# Designing a nanobody against a bacterial SnoaL-like protein

The target is a SnoaL-like domain-containing protein from bacteria.

Target sequence: MTHELSLEERVKRMEDVEAIKQLKATYARHLDDGYNPEGIASLFTEDGLWLIKGVGGEAKGRAGIKHHCRNLKEGIAWGQHNISSPLVTLSADGKRADATFYLVCLLTMASSPQKPEQEAFVLAGKYSDKLVKVGEQWLFEEITGTIDQSSPWTEGWVKAPFVKESW

Starting nanobody, numbered sequentially like the target: EVQLVESGGGLVQPGGSLRLSCAASGSINSNNRMAWYRQAPGKGRELVAGITSGGYTNYADSVKGRFTISRDNAKNTLYLQMNSLRPEDTAVYYCAFSPNALVPQRGPDYWGQGTLVTVSS

Structure prediction before any mutation:
């Protein structure tokens, strides 16, 4: 026999789903604002985990996450993280959630001494995130990103797939 | 801003083994990619193997099953274990570094000076 949710409970669950979507959108805006270390770290629990599968890099805790932001922006002149297709699953007690998203990210890679011209890249990937509600605020307990494609814009991912050797 | 120093090259018989090392120093970020490239006389420089700071690897077809790339992130050191060496593996081997592992198709930003590996009887 399933418990029927009251109108108030249904509204609160819808508000929680929307808050989680807003939190992920805020994350993307901070990434696109120079990886804003304070902004990004504030979205995580104190012991939050930030992982990017396929390329490495793991940050744990707010201090580690701030450090990671400073490292990730290395060599990036401009970025736009387009996050879409949210699927949010709330726990029965409404205090935890799992959320998945798609990512299409546009990047301009900065020039360097051995590469005098900037270069456009397109990344495609996924997020699998874990969230917790602390008081009335949703925070990331874990953000896990997976890179499926990372290719020069002019080549594309069939001709220049992520795992293909490059030179 | 990043310096790379290779070691471990030398003369070895066919079927032998060598282990190359590359020490990286300077401004080493946590989301990088390191790689070994090689250049035989009269040929272009080619990728041998790459590894991200998270441990994801890729290998040239010619070395799969014989070579193993690895790294020690605490020491910022890259390794290449080369087994079952053939005369065709004779080349100068270069360590390479990319400060952003998200875009491996961009290629390396920094190169070492190289270490010679000669496979002959």
């Amino acid at each position: 026999m399933t418990h029927e949710l009251s109108l108030e409970e249904r509204v609160k669950r819808m508000e929680d789903v929307e808050a989680i979507k807003q939190l992920k959108a805020t994350y993307a805006r901070h990434l696109d604002d120079g990886y804003n270390p304070e902004g990004i770290a504030s979205l995580f629990t104190e012991d939050g985990l930030w992982l990017i599968k396929g390329v490495g890099g793991e940050a744990k805790g707010r201090a580690g996450i701030k450090h990671h932001c400073r490292n990730l922006k290395e060599g990036i002149a401009w970025g736009q993280h387009n996050i879409s297709s949210p699927l949010v699953t709330l726990s029965a007690d409404g205090k935890r959630a799992d959320a998945t998203f798609y990512l299409v990210c546009l990047l301009t890679m900065a020039s360097s001494p051995q590469k005098p011209e900037q270069e456009a890249f397109v990344l495609a990937g996924k997020y699998s995130d874990k969230l917790v509600k602390v008081g009335e605020q949703w925070l990331f307990e874990e953000i896990t990103g997976t890179i499926d494609q990372s290719s020069p814009w002019t080549e594309g991912w069939v001709k220049a797939p992520f795992v293909k050797e490059s030179w | 801003e990043v310096q790379l120093v290779e070691s471990g090259g030398g003369l070895v018989q066919p079927g032998g083994s060598l282990r190359l090392s590359c020490a990286a120093s300077g401004s080493i970020n946590s989301n990088n990619r390191m790689a070994w490239y090689r250049q035989a006389p009269g040929k272009g420089r080619e990728l041998v193997a790459g590894i991200t700071s998270g441990g994801y690897t890729n290998y040239a077809d010619s070395v799969k099953g014989r070579f193993t790339i690895s790294r020690d992130n605490a020491k910022n050191t890259l390794y290449l274990q080369m087994n079952s060496l053939r005369p065709e593996d004779t080349a100068v081997y270069y360590c390479a570094f990319s400060p952003n592992a998200l875009v491996p198709q961009r290629g390396p930003d920094y190169w070492g000076q190289g270490t010679l590996v000669t496979v002959s009887s």

All structures and binding outcomes here are computed predictions, and none has been measured.

Step 1. R106Y and G107A change neighboring residues in the binder's CDR3. Arg106 lies against the target's Met109, Lys115 and Phe121, forms a salt bridge with Glu119 and hydrogen-bonds to the Ala110 backbone, while Gly107 only grazes Lys115. Against the target, the pair makes for a far worse predicted binder, and the starting design remains the reference. No reliable binding pose emerges. Losing arginine's charge is a plausible cause, though this step cannot separate the substitutions.

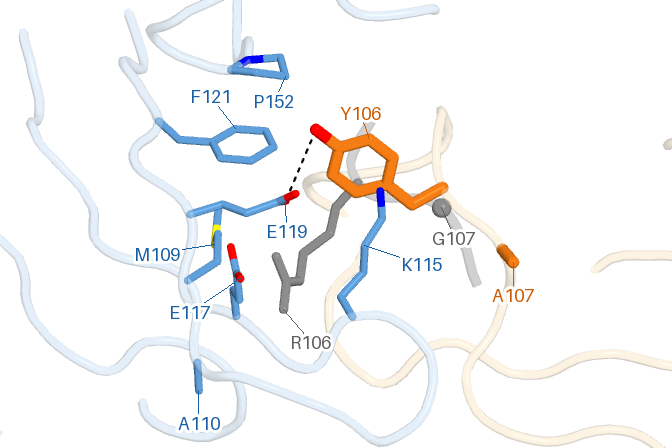
R106Y and G107A near the target's Met109, Lys115, Glu119 and Phe121, with old side chains in gray, new ones in orange and target residues in blue. The close-ups each come from a single predicted structure, whose polar contacts are dashed; the text goes by what most predictions agree on, which may be fewer bonds.

Step 2. R106L replaces the same arginine alone, putting leucine in place of Glu119's salt-bridge partner. Once it is introduced, the predicted interaction weakens sharply, and the reference stays. Again the binder cannot be placed with confidence. Leucine could in principle cover Met109 and Phe121, but has no polar tip, which suggests that hydrophobic contact is not enough here.

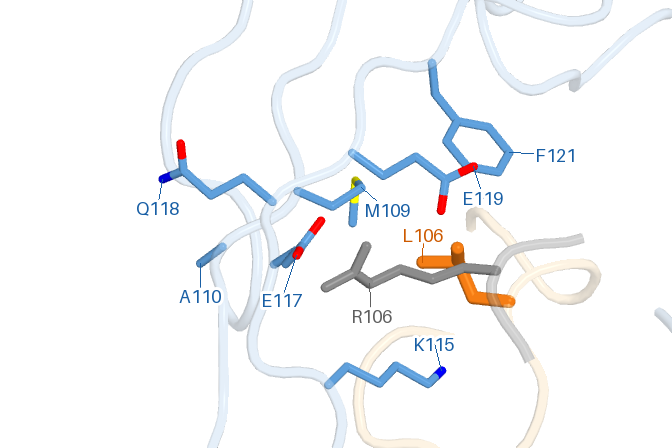
R106L beside the target's Met109, Ala110, Glu119 and Phe121.

Step 3. R33Y in CDR1 comes with Y56A in CDR2. The binder's Arg33 has no consistent partner, while Tyr56 rests on the target's Gly54 and hydrogen-bonds to its backbone. Built from the reference, this variant is predicted to be the stronger binder, and both substitutions carry forward. Tyr33 meets the target's Val163, and Ala56 bonds to Gly54 backbone to backbone. Further main-chain bonds link the binder's Ser53 and Gly54 to Val55, and its Thr57 to Glu165, although Ser30 and Asn100 lose hydrogen bonds. A smaller residue may let CDR2 settle closer while tyrosine adds hydrophobic contact, but neither can be credited alone.

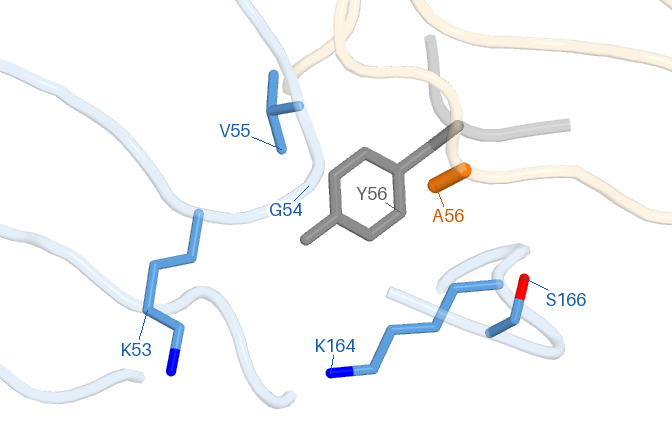
Y56A beside the target's Gly54, Val55, Lys164 and Ser166.

Step 4. S30A in CDR1 is paired with L102M in CDR3. Ser30 makes a main-chain bond to the target's Gly57, and Leu102 nestles among Ile52, Val55 and Ile147, with its backbone bonded to Ser150. The variant's predicted grip is about as tight as before, so the reference is kept. Ala30 only brushes Asn71, while Met102 trades Ile52 for Leu72 and retains its other partners. This greasy patch seems to accept either hydrophobic side chain, though the two substitutions could offset each other.

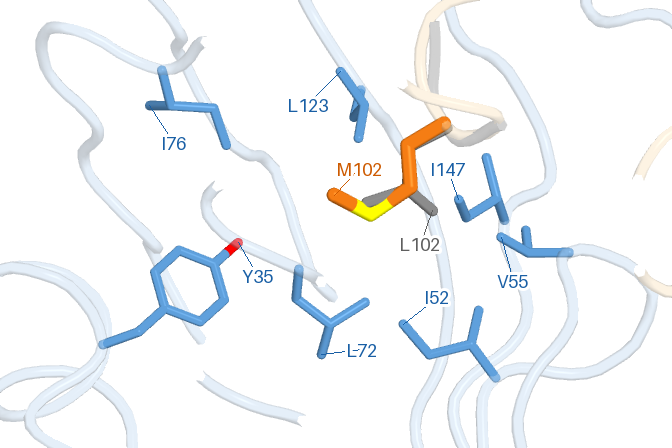
L102M among the target's Ile52, Val55, Leu72 and Ile147.

Step 5. R106K swaps one positive residue for another in CDR3. In the reference, Arg106 pairs with the target's Glu119 and bonds to the backbones of Ala110 and Glu117. Against the target, lysine makes for a much poorer predicted binder and is dropped. It still touches Met109 and Phe121, but the salt bridge and those hydrogen bonds disappear. Together with the tyrosine and leucine variants, this suggests a need for arginine's long reach and broad guanidinium group, which can engage several acceptors at once.

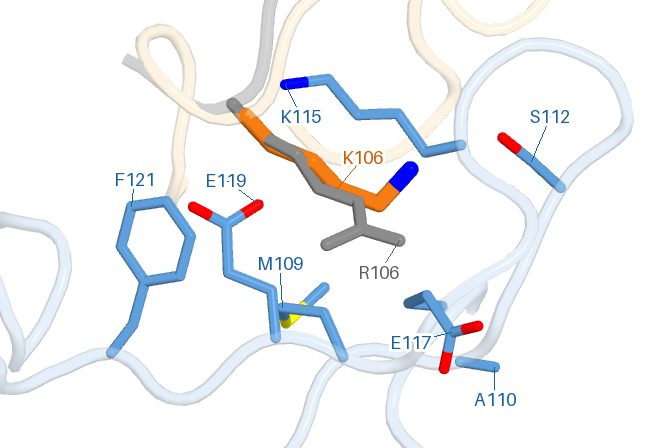
R106K near the target's Met109, Ala110, Glu117, Glu119 and Phe121.

Step 6. T52N alters a CDR2 threonine that leans on the target's Val55 and hydrogen-bonds to the Gly54 backbone. With asparagine in place, the modelled interaction weakens greatly, and the reference stands. Asn52 adds a bond to the Val55 backbone and a contact with Trp167. However, the binder's Ser53 and Gly54 lose their main-chain bonds to Val55, and Tyr33 leaves Val163. The compact, branched threonine probably supports a loop arrangement worth more than the new contacts.

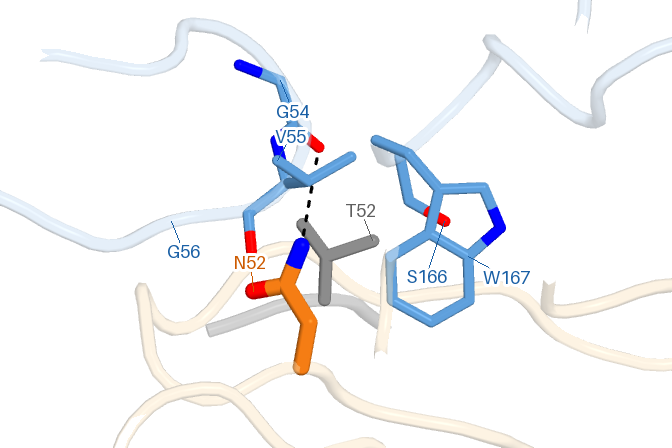
T52N beside the target's Gly54, Val55 and Trp167.

Step 7. A101V enlarges a CDR3 alanine that lightly contacts the target's Val55 and Phe162. Compared with the reference, the variant is computed to be the weaker binder and is set aside. Val101 presses against Val55, while the binder's neighboring Leu102 loses its own contact there. The extra bulk may simply displace a useful interaction.

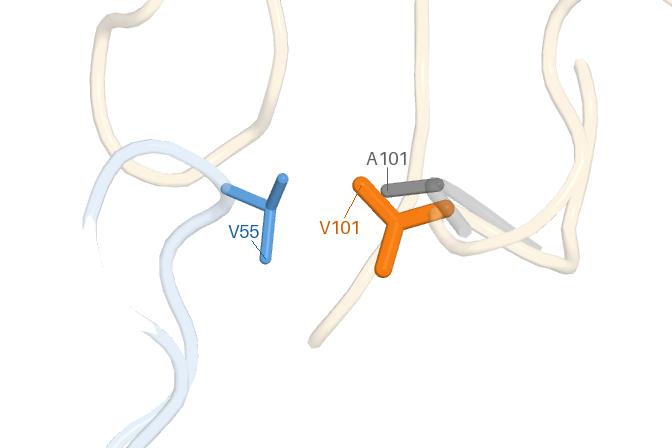
A101V next to the target's Val55.

Step 8. V103M lengthens the CDR3 side chain that sits on the target's Met109 and Phe121, both strand residues. The predicted grip is far looser than before, and valine stays. Met103 keeps both partners and also reaches Leu107, but the binder's Tyr33 contact with Val163 and the main-chain bonds from Ser53 and Thr57 are lost. A longer side chain may nudge the nanobody out of its best fit.

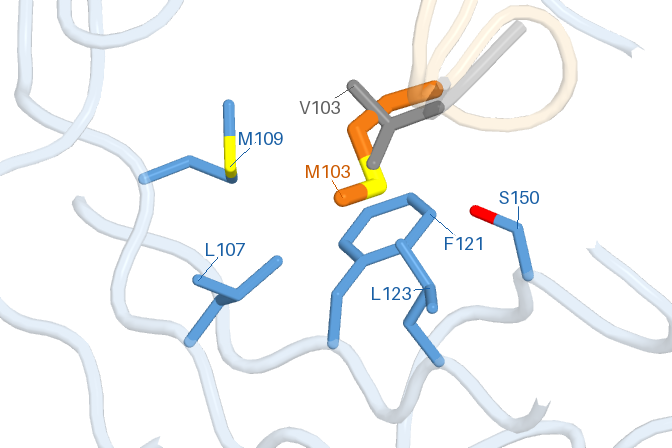
V103M against the target's Leu107, Met109 and Phe121.

Step 9. D109Y replaces a CDR3 aspartate that touches the target's Gln114 and forms a salt bridge with Lys115. Against the target, it makes for a better predicted binder and joins the reference. Tyr109 lies along both loop residues, and its ring may gain more from their long side chains than the salt bridge supplied. Elsewhere, the binder's Ser30 regains its hydrogen bond to Asn71, and Asn100 its bonds to the Leu72 and Glu74 backbones, while Ser53 and Gly107 lose main-chain bonds.

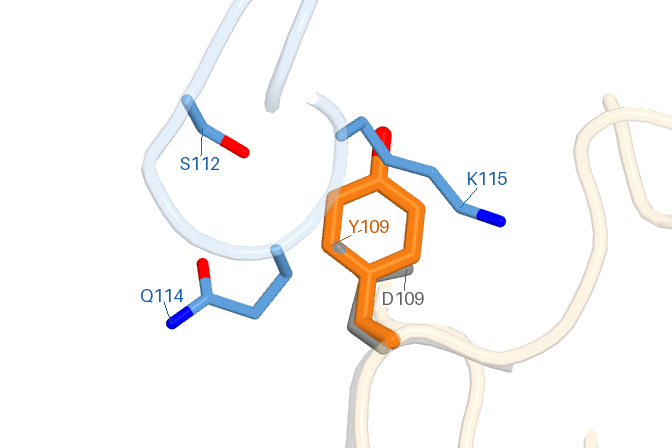
D109Y beside the target's Ser112, Gln114 and Lys115.

Step 10. N31F in CDR1 is combined with A56Y, which restores the original CDR2 tyrosine. Asn31 skims the target's Val55, Gly56, Asn71 and Leu72, and Ala56 rests on Gly54. Once both are introduced, the predicted interaction becomes much weaker, and neither is kept. Phe31 reaches Ile52, Gly57, His68 and Leu72, and Tyr56 touches Gly54 and Glu165. Meanwhile, the binder's Leu102 loses Val55 and Leu72, and Asn100 its bond to Glu74. Phenylalanine may crowd CDR3, but the tyrosine could share the blame.

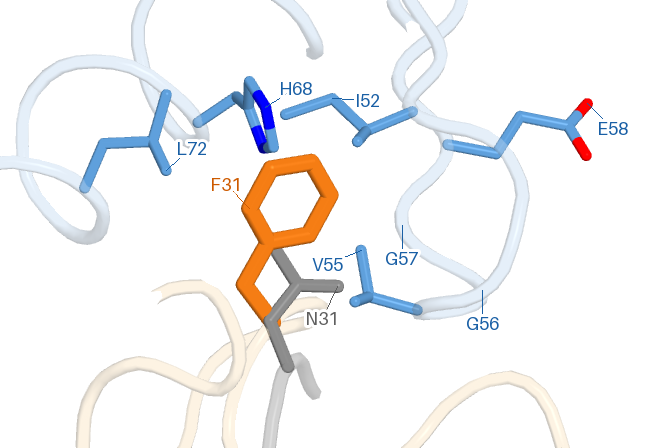
N31F near the target's Ile52, Gly57, His68 and Leu72.

Step 11. Q105G removes a CDR3 side chain that fits among the target's Phe121, Pro152 and Ala160 and hydrogen-bonds to the Pro161 backbone. Made from the reference, this variant is predicted to bind far more weakly and is discarded. It yields no dependable pose. Glycine can neither fill that space nor supply the side-chain bond, and may also make the loop floppier.

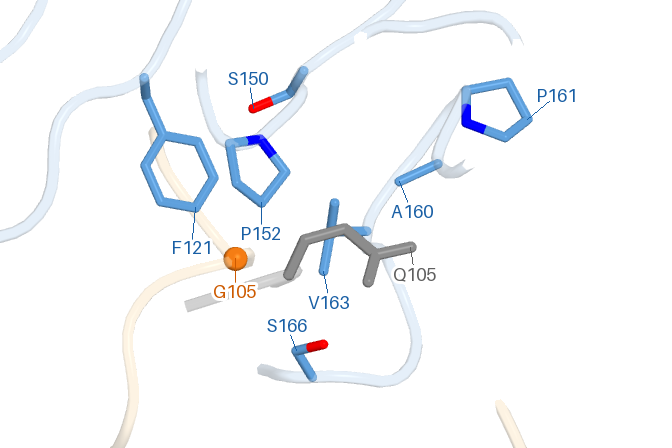
Q105G near the target's Phe121, Pro152, Ala160 and Pro161.

Step 12. P99R accompanies Q105G, both in CDR3. Pro99 rests against the target's Glu74, and Gln105 occupies its niche by Phe121 and Pro161. The modelled grip is much looser than that of the reference, which is retained. The docking is again uncertain. Since Q105G did this alone, the step reveals little about arginine beyond its failure to compensate.

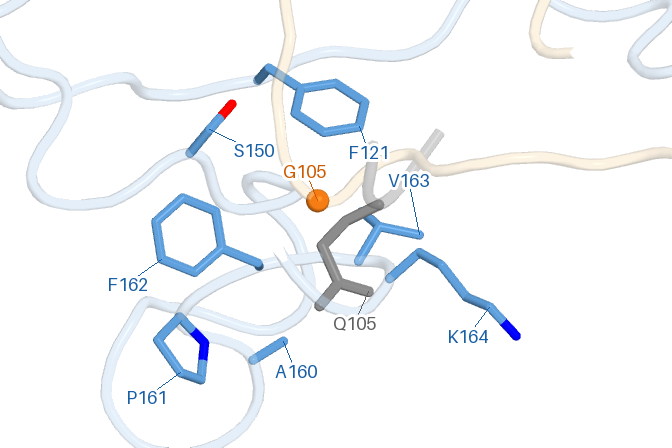
Q105G with the target's Phe121, Ala160, Pro161 and Phe162.

Step 13. P99R now appears alone, placing a positive charge where proline meets the target's acidic Glu74. Against the target, it makes for a far worse predicted binder, so proline stays. Arg99 forms no salt bridge and hardly reaches Glu74, and the binder's Asn100 loses its bond to the Leu72 backbone. Proline's rigid ring probably helps hold this stretch of CDR3 in shape.

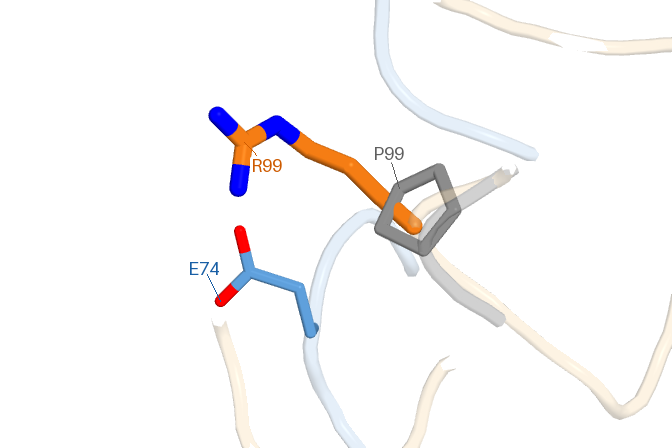
P99R beside the target's Glu74.

Step 14. N31I in CDR1 is tried with Q105G. Asn31 has only faint contacts around the target's Val55 and Leu72, whereas Gln105 is seated against Phe121, Pro152 and Ala160. With both substitutions, the predicted interaction weakens severely, and the reference is unchanged. The binder shifts: Ile31 meets Val55, Gly57, Glu58 and His68, while Gly105 drifts toward Lys115, Val163, Ser166 and Trp167. Losing glutamine could account for the outcome, leaving isoleucine's own effect unclear.

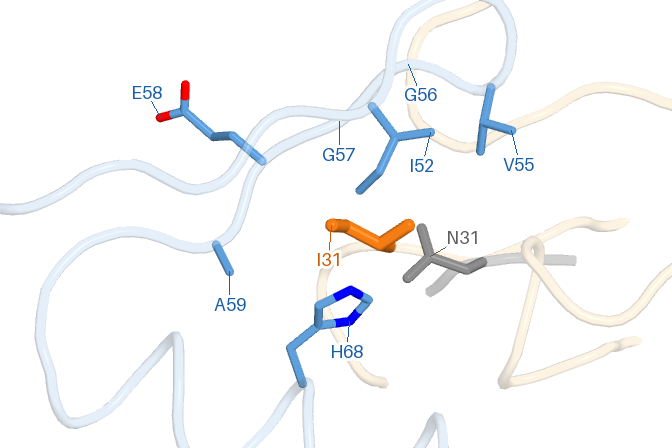
N31I near the target's Val55, Gly57, Glu58 and His68.

Step 15. N31I and P99R together replace the asparagine that skims the target's Asn71 and Leu72 and the proline against Glu74. Relative to the reference, the variant is predicted to be much the weaker binder and is not adopted. Ile31 makes firmer contact with Asn71 and Leu72, but Arg99 scarcely meets Glu74, and the binder's Asn100 again loses its Leu72 bond. This resembles P99R alone, so isoleucine apparently offers no rescue.

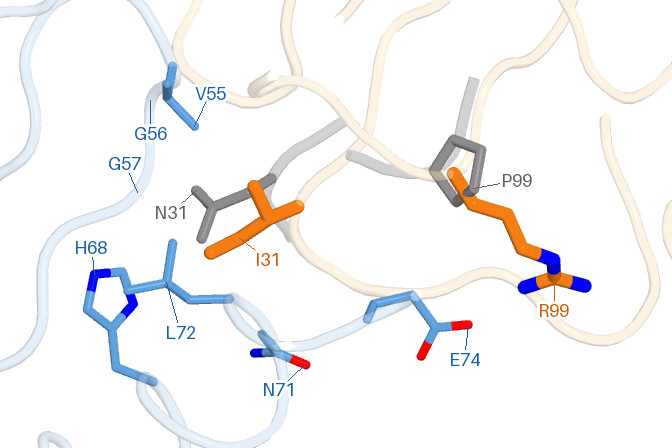
N31I and P99R near the target's Asn71, Leu72 and Glu74.

The best design overall is the reference from step 9, carrying R33Y, Y56A and D109Y. It has a confidently modelled interface and is predicted to bind far better than the starting nanobody.

Final sequence: EVQLVESGGGLVQPGGSLRLSCAASGSINSNNYMAWYRQAPGKGRELVAGITSGGATNYADSVKGRFTISRDNAKNTLYLQMNSLRPEDTAVYYCAFSPNALVPQRGPYYWGQGTLVTVSS

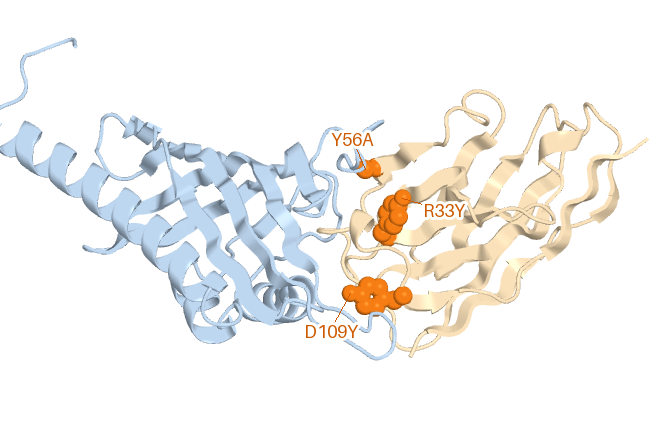
The final complex, with the target in pale blue, the binder in pale orange and side chains that differ from the start as orange spheres.

The predictions favor an interface anchored by the binder's CDR3. Position 106 wants arginine, covering the target's Met109 and Phe121 while pairing with Glu119. Position 105 favors glutamine, which fills the niche by Pro152 and bonds to the Pro161 backbone. Rigid Pro99, small Ala101 and compact Val103 suit their sites, and Asn100 bonds to the target's backbone at Leu72 and Glu74. Position 102 appears to accept leucine or methionine, and position 109 prefers tyrosine to aspartate against Gln114 and Lys115.

Outside CDR3, the models favor Thr52 beside the target's Val55, and the combination of aromatic Tyr33 against Val163 with small Ala56 against Gly54. They argue against replacing Arg106, even with lysine, stripping the side chain from Gln105, putting arginine at 99 or asparagine at 52, and adding bulk at 101 or 103. Larger hydrophobic residues at 31 showed no predicted benefit, though they were never tried alone.